# DUF4272 domain-containing protein (Candidatus Lokiarchaeota archaeon): minibinder variants

Target: MKKIPKKNELRFNIRNPQEVARRVKTLIGVFQSATGRKKEEVIKIFKDKGLWSEVSENEKNFLLSPEEDSRFIALQLGWRAEAVYILLWALNYFNFSELPKDETNLDKIKELLKADDFYSKIDSDNVQLRDPEEIRDMFERVYKINWELRDAQINDKELPAGYHPSIIYEWHYALEWVIKENEEWDYIAVDT

Starting minibinder: MSEFEIKLASLEEVAKELKKKYREAKKNGSSKAVIKSLLKKLNSVITQVNKAEYYLKIKNAQS

Folding the sequences together gives this model.
Amino acid sequence: MKKIPKKNELRFNIRNPQEVARRVKTLIGVFQSATGRKKEEVIKIFKDKGLWSEVSENEKNFLLSPEEDSRFIALQLGWRAEAVYILLWALNYFNFSELPKDETNLDKIKELLKADDFYSKIDSDNVQLRDPEEIRDMFERVYKINWELRDAQINDKELPAGYHPSIIYEWHYALEWVIKENEEWDYIAVDT
Amino acid sequence: MSEFEIKLASLEEVAKELKKKYREAKKNGSSKAVIKSLLKKLNSVITQVNKAEYYLKIKNAQS
């Protein structure tokens, strides 16, 4: 059994806020395509807004693939809405005092932003990240919870109450990418 | 069975077999490299199962 990771083993190399904002915009388009928006429409938006180069290799493969070949992957990528949620928190768009128990969606994200046009509302040139200490504390909390959930699943134990494994996974993934400025999105390893 | 359900059942079987291999490897004192490789495969499969299973259950309940 793997020991709970020590706090001082985590490197703290936070990405710049402009990069995080662009990642949020690309993730919104990706999960919209995964949940029903036409892929060619999303690709056009990315190219028109200069975001196509920000789309990861795996996300490009999804967007360029025929629908019949990508339906299971689309189900997986629909969960990226949760990555968007925590990244918007990291960009100071909203606060919460308790970890959400229910999944997010496009409508909740619009409500949090008080805007229908995400690409205009998220101004990459004028964003700031939340206090780095708050981001680190959230990452360490999420990391520990994800470890406990995964340990329970691997050992066929009852899951700790009150946490959604797929939400916690997406938050872990996104936050690890934020604190590891040199890691590519596709190669973030959420190993515990 | 829908294509999602077929794929999910296949992944659940893979997870079941990987858990068996993981438990045998730990019992037999296999190397850290072997254990880490099995955990990496388990993490990937469990993640896919969690996302598919929850989505299908919630979507069916909402319809």
């Amino acid at each position: 059994m793997k020991k709970i990771p020590k706090k001082n083993e985590l490197r703290f190399n936070i990405r710049n806020p402009q990069e995080v904002a662009r990642r949020v915009k690309t993730l919104i388009g990706v999960f919209q395509s995964a949940t029903g928006r036409k892929k060619e429409e999303v690709i056009k938006i990315f190219k028109d807004k200069g975001l196509w180069s920000e789309v990861s290799e795996n996300e490009k493969n999804f967007l360029l693939s025929p629908e019949e070949d990508s339906r299971f992957i689309a189900l997986q990528l629909g969960w990226r809405a949760e990555a968007v949620y925590i990244l918007l928190w990291a960009l100071n768009y909203f606060n919460f005092s308790e970890l959400p128990k229910d999944e997010t969606n496009l409508d909740k994200i619009k409500e949090l932003l008080k805007a229908d046009d995400f690409y205009s509302k998220i101004d990459s040139d004028n964003v700031q990240l939340r206090d780095p200490e708050e981001i680190r504390d959230m990452f360490e909390r999420v990391y520990k919870i994800n470890w406990e959930l995964r340990d329970a699943q691997i050992n066929d134990k009852e899951l700790p109450a009150g946490y959604h494994p797929s939400i916690i996974y997406e938050w872990h993934y996104a936050l690890e990418w934020v604190i590891k400025e040199n890691e590519e999105w596709d190669y973030i390893a959420v190993d515990t | 069975m829908s294509e999602f359900e077929i794929k999910l059942a296949s992944l659940e079987e893979v997870a079941k077999e990987l858990k068996k291999k993981y438990r045998e490897a730990k019992k037999n004192g296999s190397s850290k490299a072997v254990i880490k490789s099995l955990l990496k495969k388990l993490n990937s499969v469990i993640t896919q199962v969690n996302k598919a299973e929850y989505y299908l259950k919630i979507k069916n309940a909402q319809s």

The structures and binding outcomes on this page were all computed, not measured, so experiments might show something different.

## 1. Positions 3 and 19

This variant combined E to Y at position 3 with K to I at position 19, both on the binder's first helix. In simulations of the complex with the target, it was predicted to bind about as favorably as the best design so far, which stayed as it was.

K19 had made a salt bridge with the target's D156 and a side-chain hydrogen bond to the backbone of Q153. I19 kept only a marginal contact with I154. At the other site, E3 had little contact with R71, while Y3 packed against R71 and F72. The new aromatic contact may have made up for the lost polar ones, but the two changes were not separated.

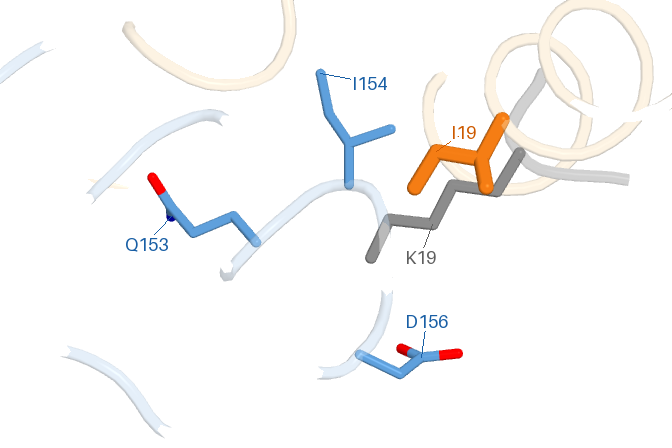
Close-up of K to I at position 19, with the old side chain gray, the new one orange and the target's Q153, I154 and D156 blue. Each close-up shows one of several predicted models, with close polar atoms joined by dashes; the text follows the consensus of the predictions, so the two can differ.

## 2. Positions 4 and 51

Here F to I at position 4, on the first helix, came with K to Y at position 51, on the second. The predicted consequence for complex formation was a loss, plain in size, and neither change was kept.

F4 had packed on the target's R71, F72 and L75, and I4 held only L75. K51 had sat among Q76, W79 and Y169, with a salt bridge to E170 and a hydrogen bond from its own backbone to W79. Y51 still packed there, added S166 and hydrogen-bonded to E170, but the salt bridge and the backbone bond were gone. A neutral tyrosine cannot replace lysine's charge beside an acidic residue, which may have contributed. The smaller side chain at position 4 may have too.

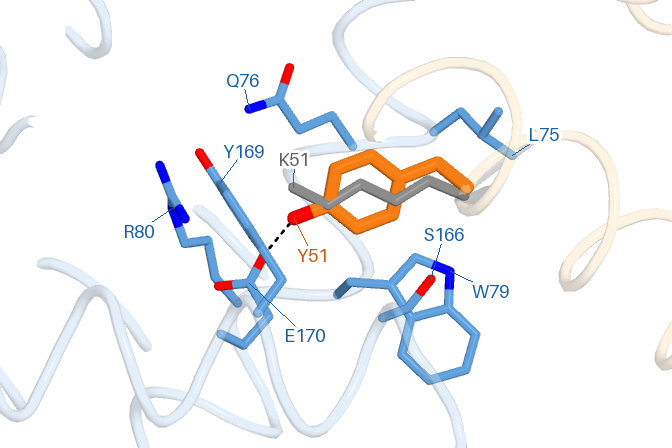
Close-up of K to Y at position 51, with the target's L75, Q76, W79, R80, S166, Y169 and E170.

## 3. Positions 22 and 42

This variant carried Y to R at position 22 and L to N at position 42. Against the target, the pair was predicted to make for a much worse binder, and the best design so far did not change.

Y22 on the first helix and L42 on the second had both packed on the target's I154, closing over it from two sides of the binder. The model could not place either new side chain with confidence, so there were no new contacts to compare. A likely reason for the drop is that charged arginine and polar asparagine suit a greasy isoleucine less well than tyrosine and leucine do. How much each change cost is unknown.

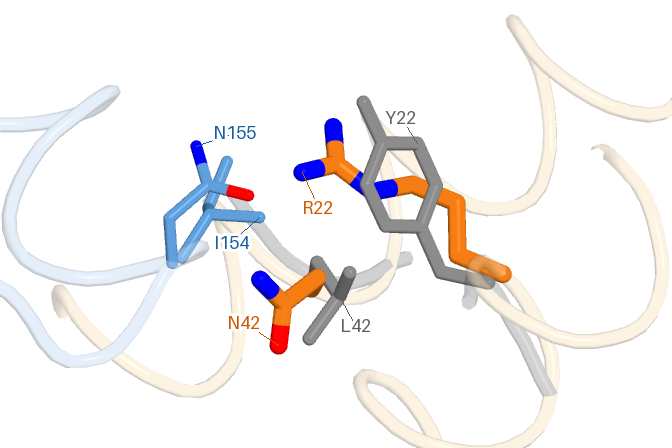
Close-up of Y to R at position 22 and L to N at position 42, laid onto the earlier design's pose, with the target's I154 and N155.

## 4. Position 52

The single change was A to S at position 52, on the second helix. The variant's engagement with the target was predicted to remain steady, and A52 was retained.

A52 had packed on the target's F72. S52 kept that contact and added a hydrogen bond to Q76, while F4 on the other helix lost its contact with L75. Serine is only slightly larger than alanine, so it probably fitted without much disturbance, and the small gain and small loss may have balanced.

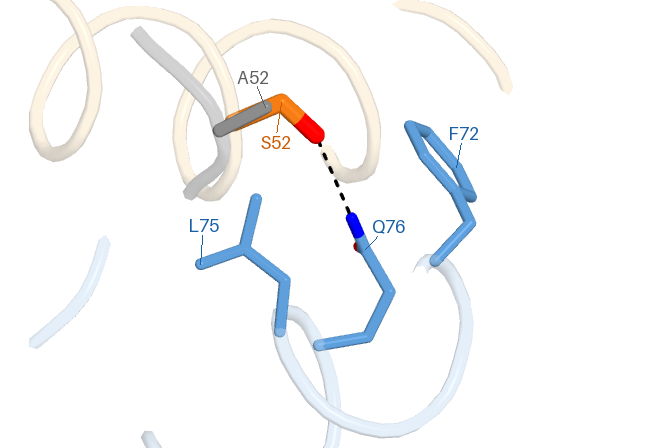
Close-up of A to S at position 52, with the target's F72, L75 and Q76.

## 5. Position 52 again

Entry type: variant. Change: A to D at position 52. Predicted verdict: neutral for binding, with A52 kept in the best design so far.

D52 gave up the contact with F72, packed on L75 instead and hydrogen-bonded to the target's Q76. Nearby, L11 also lost F72, while E3 gained it. Farther away, N43 picked up a contact with D191 and Y54 one with T104. Q76 offers a polar partner to either serine or aspartate, which may be why this spot accepted both. The rest of the contacts shifted without a clear net direction.

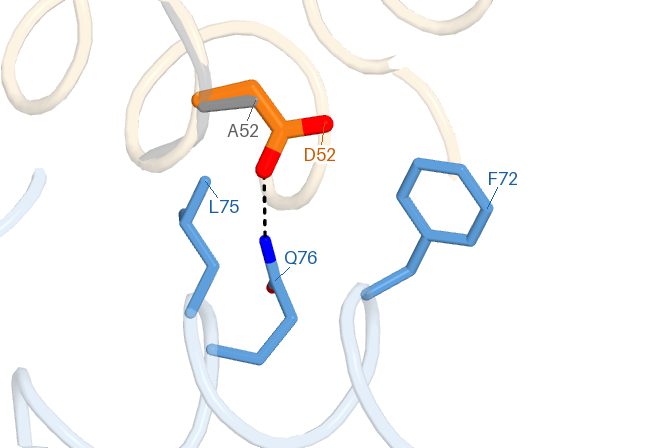
Close-up of A to D at position 52, with the target's F72, L75 and Q76.

## 6. Position 26

This variant had one change, K to R at position 26, near the end of the first helix. In simulations of the complex with the target, it was predicted to bind about as favorably as the best design so far, and K26 stayed.

Neither K26 nor R26 held a steady contact with the target. The change also swapped one positively charged side chain for another, so a flat result is what one would expect from a residue at the margin of the interface.

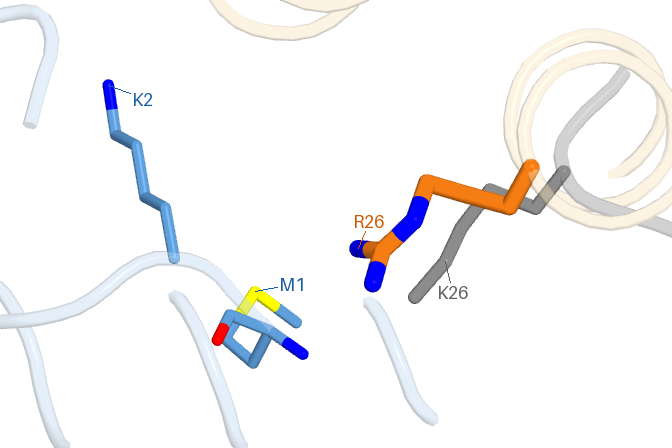
Close-up of K to R at position 26, with the target's M1 and K2.

## 7. Position 43

The change was N to K at position 43, at the start of the second helix's contact surface. Its predicted consequence for complex formation was no real difference, and N43 was retained.

N43 had packed on the target's R150 and hydrogen-bonded to it through its own backbone. K43 lost both contacts and packed on I154 and D191 instead, and its neighbor I46 let go of R150. Lysine's positive charge is better matched to acidic D191 than to basic R150, which may explain how the new arrangement held its ground.

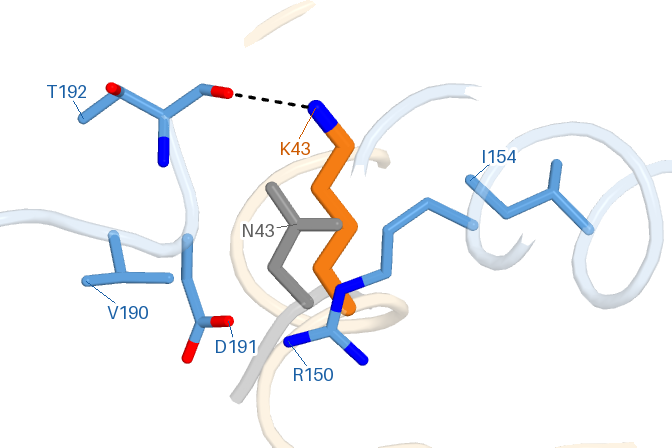
Close-up of N to K at position 43, with the target's R150, I154, V190, D191 and T192.

## 8. Positions 4 and 23

This variant joined F to Y at position 4 with R to H at position 23, both on the first helix. Against the target, the pair was predicted to make for a better binder. Both changes were carried forward, so the best design so far now had Y4 and H23.

Y4 packed on the same three target residues as F4 had: R71, F72 and L75. R23 had made a salt bridge with D156 and a side-chain hydrogen bond to the backbone of I154. H23 kept the hydrogen bond, lost the salt bridge and packed on N155. These contacts do not explain the gain, and it cannot be assigned to either change.

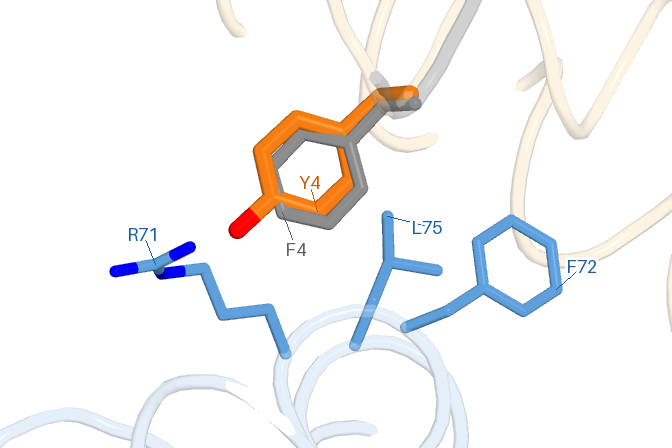
Close-up of F to Y at position 4, with the target's R71, F72 and L75.

## 9. Positions 22 and 43

Here Y to S at position 22 was combined with N to T at position 43. The variant's engagement with the target was predicted to fade sharply, and neither change was kept.

Y22 had covered the target's I154, and S22 made no steady contact at all. N43 had bonded to R150 through both its side chain and its backbone. T43 packed on R150 and D191 without either bond. H23 also lost its hydrogen bond to the backbone of I154, and T47 lost one to R150. Serine is too small and polar to replace tyrosine's broad ring over I154, which probably mattered, though the threonine may have added to the loss.

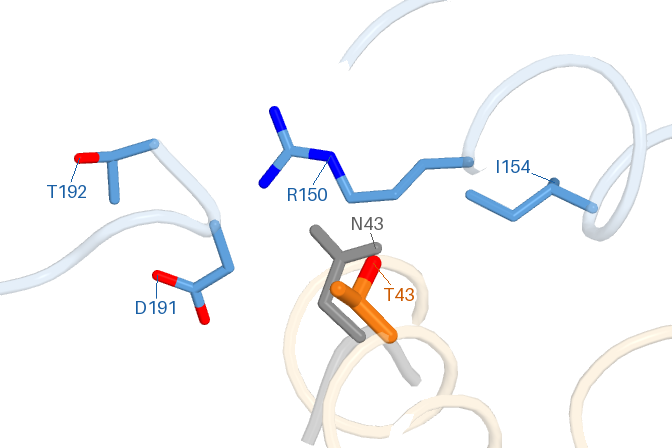
Close-up of N to T at position 43, with the target's R150, I154, D191 and T192.

## 10. Position 4

Entry type: variant. Change: Y to A at position 4. Predicted verdict: stabilizing for binding. The best design so far therefore took A4 and kept H23.

Y4 had packed on the target's R71, F72 and L75, and A4 still touched the first two. The change also cost a salt bridge between E3 and R71 and a hydrogen bond between N43 and R150. In return, three residues of the second helix gained contacts: Q48 with F72, Y55 with W79 and L56 with L75. Removing a bulky ring may have let that helix settle closer to the target, which would fit a gain despite the smaller side chain.

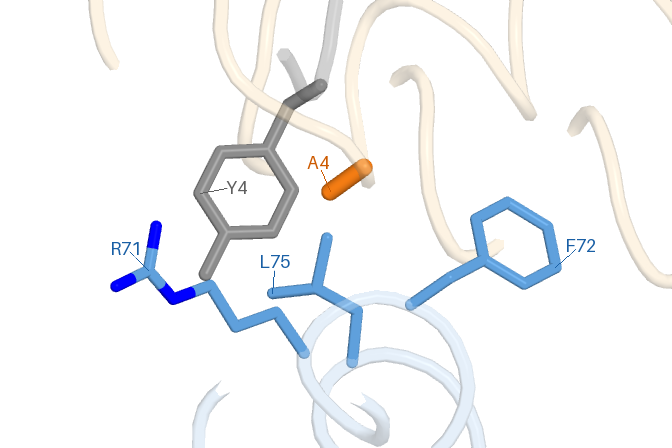
Close-up of Y to A at position 4, with the target's R71, F72 and L75.

## 11. Positions 7 and 52

This variant paired K to H at position 7, on the first helix, with A to S at position 52. In simulations of the complex with the target, it was predicted to bind less favorably than the best design so far, by a plain margin, and was set aside.

H7 still packed on the target's F72, as K7 had. S52 hydrogen-bonded to Q76 but no longer touched F72, and L11 and Q48 lost that residue too. E3 gained F72 and a salt bridge with R71. The thinner packing around F72 is a plausible reason for the loss, but this pair alone could not show which change was behind it.

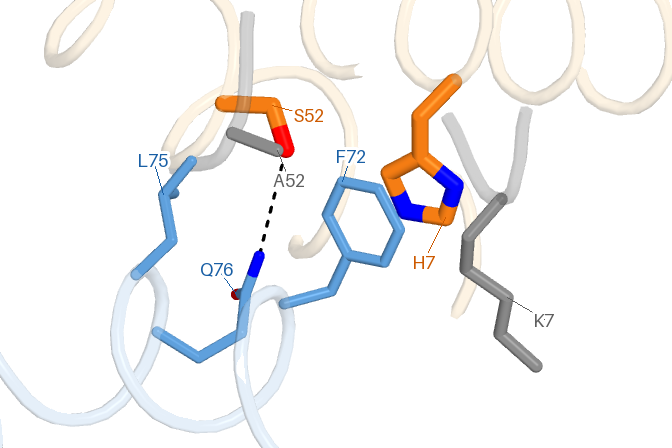
Close-up of K to H at position 7 and A to S at position 52, with the target's F72, L75 and Q76.

## 12. Position 7

K to H at position 7 was then modelled alone. Its predicted consequence for complex formation was a loss, again plain in size, and K7 stayed.

H7 kept its own contact with the target's F72, but L11, Q48 and A52 all lost theirs. The restored salt bridge between E3 and R71 did not make up for it. Lysine has a longer, more flexible chain than histidine, which may let it share F72 with its neighbors more easily. The histidine was thus enough to lower the prediction without the serine.

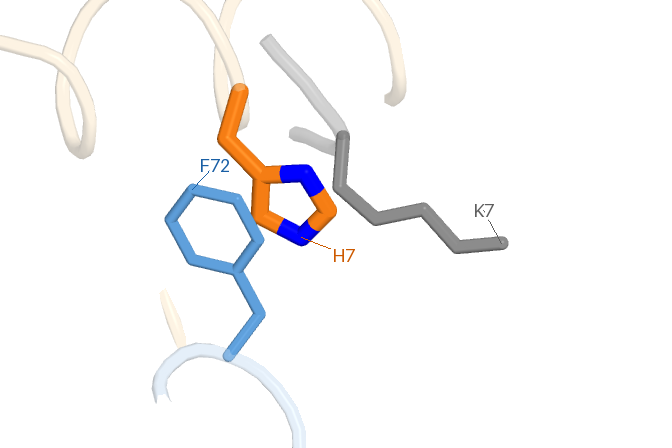
Close-up of K to H at position 7, with the target's F72.

## 13. Positions 26 and 54

This variant combined K to R at position 26 with Y to H at position 54, far along the second helix. Against the target, the pair was predicted to make for an essentially unchanged binder, so the best design so far stood.

Y54 had packed on the target's W79, E103 and H164 and hydrogen-bonded to E103. H54 kept everything except H164. R26 now lay against the target's K2, an unhelpful pairing of like charges. Histidine is also aromatic and can hydrogen-bond, which may be why it served nearly as well as tyrosine.

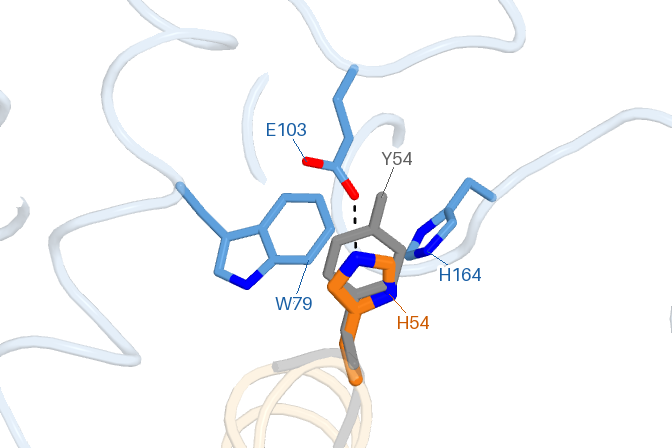
Close-up of Y to H at position 54, with the target's W79, E103 and H164.

## 14. Position 54

The change here was Y to H at position 54 alone. The variant's engagement with the target was predicted to remain steady, and Y54 was retained.

H54 packed on W79 and kept the hydrogen bond to E103, but lost its packing on E103 and H164. On the first helix, H23 gained a contact with I154. The contacts that both side chains preserved, an aromatic one with W79 and a polar one with E103, may be the ones that count most here.

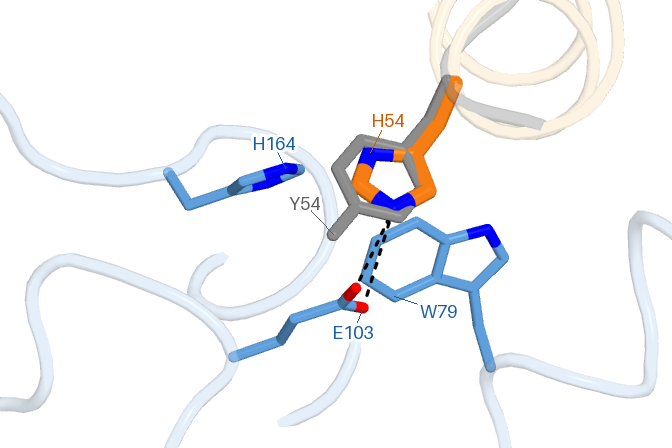
Close-up of Y to H at position 54, without the change at position 26, with the target's W79, E103 and H164.

## 15. Positions 7 and 43

Entry type: variant. Changes: K to H at position 7 and N to E at position 43. Predicted verdict: strongly destabilizing for binding, with neither change kept.

As before, H7 held F72 while L11 and Q48 lost it. N43 had packed on the target's D191 and hydrogen-bonded to it. E43 packed on R150 and D191 and hydrogen-bonded to the backbone of T192, but it brought a negative charge close to D191. The drop was larger than with H7 alone, so that repulsion probably added to it, although E43 was not modelled by itself.

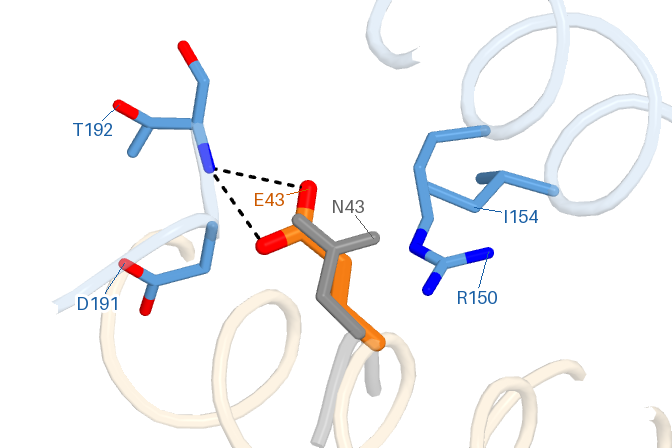
Close-up of N to E at position 43, with the target's R150, I154, D191 and T192.

## 16. Positions 11 and 51

This variant had L to F at position 11, on the first helix, and K to Y at position 51, on the second. In simulations of the complex with the target, it was predicted to bind far less favorably than the best design so far, which was left unchanged.

F11 packed on the target's F72, as L11 had. Y51 kept the packing on Q76, W79 and Y169 and the backbone hydrogen bond to W79, but exchanged the salt bridge with E170 for a hydrogen bond. Q48 lost both of its contacts with Q76, and Y55 lost W79. The bulkier phenylalanine may have disturbed the packing between helices and target, and the missing charge may also have hurt. The two effects were not separated.

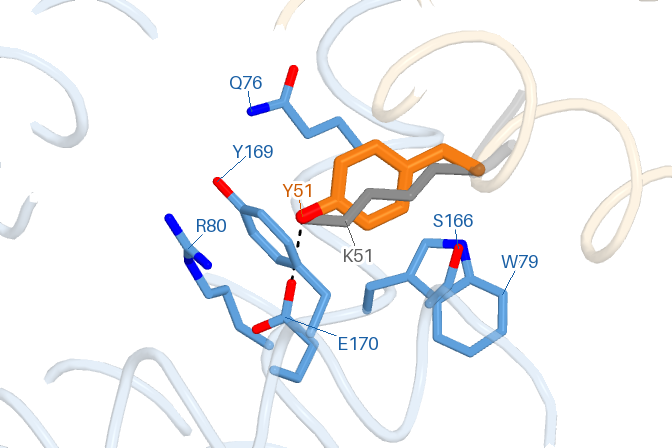
Close-up of K to Y at position 51, with the target's Q76, W79, R80, S166, Y169 and E170.

## The best design overall

The best design overall was the one reached with Y to A at position 4. It differs from the start by F to A at position 4 and R to H at position 23.

Final minibinder: MSEAEIKLASLEEVAKELKKKYHEAKKNGSSKAVIKSLLKKLNSVITQVNKAEYYLKIKNAQS

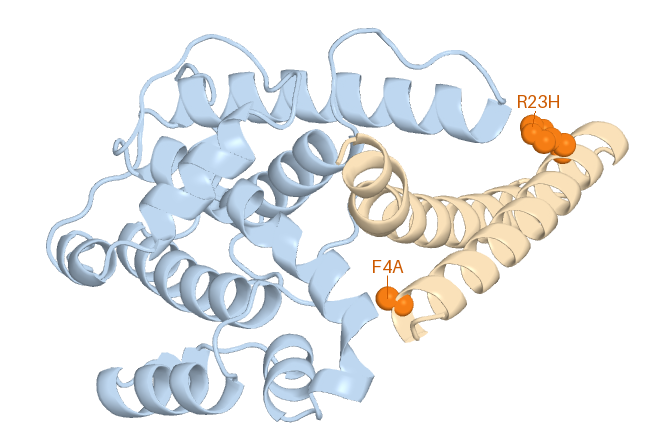
The whole final complex, with the target pale blue, the binder pale orange and the side chains that differ from the start shown as orange spheres.

## What this target wants from a binder

The predictions favor two helices closing over a greasy strip of the target, with polar contacts around it. At the F72 end, position 4 did best with a small alanine, and position 7 favored lysine over histidine, the clearest single-change loss. L11 also belongs to this cluster, but phenylalanine there was modelled only alongside another change. Position 52 tolerated alanine, serine or aspartate.

Over I154, the predictions favor a large aromatic at position 22 and a greasy side chain at position 42. Both large losses at position 22 came with a second change, and position 42 was varied only once, in one of those pairs.

Next to D191, position 43 suited asparagine or lysine. A negative charge there is best avoided, though glutamate was never modelled alone. At position 51, lysine is the safer choice beside E170, since both variants with tyrosine lost ground, each with another change present. Position 54 needs an aromatic side chain that can also hydrogen-bond, and tyrosine and histidine both served. Position 26 had little influence.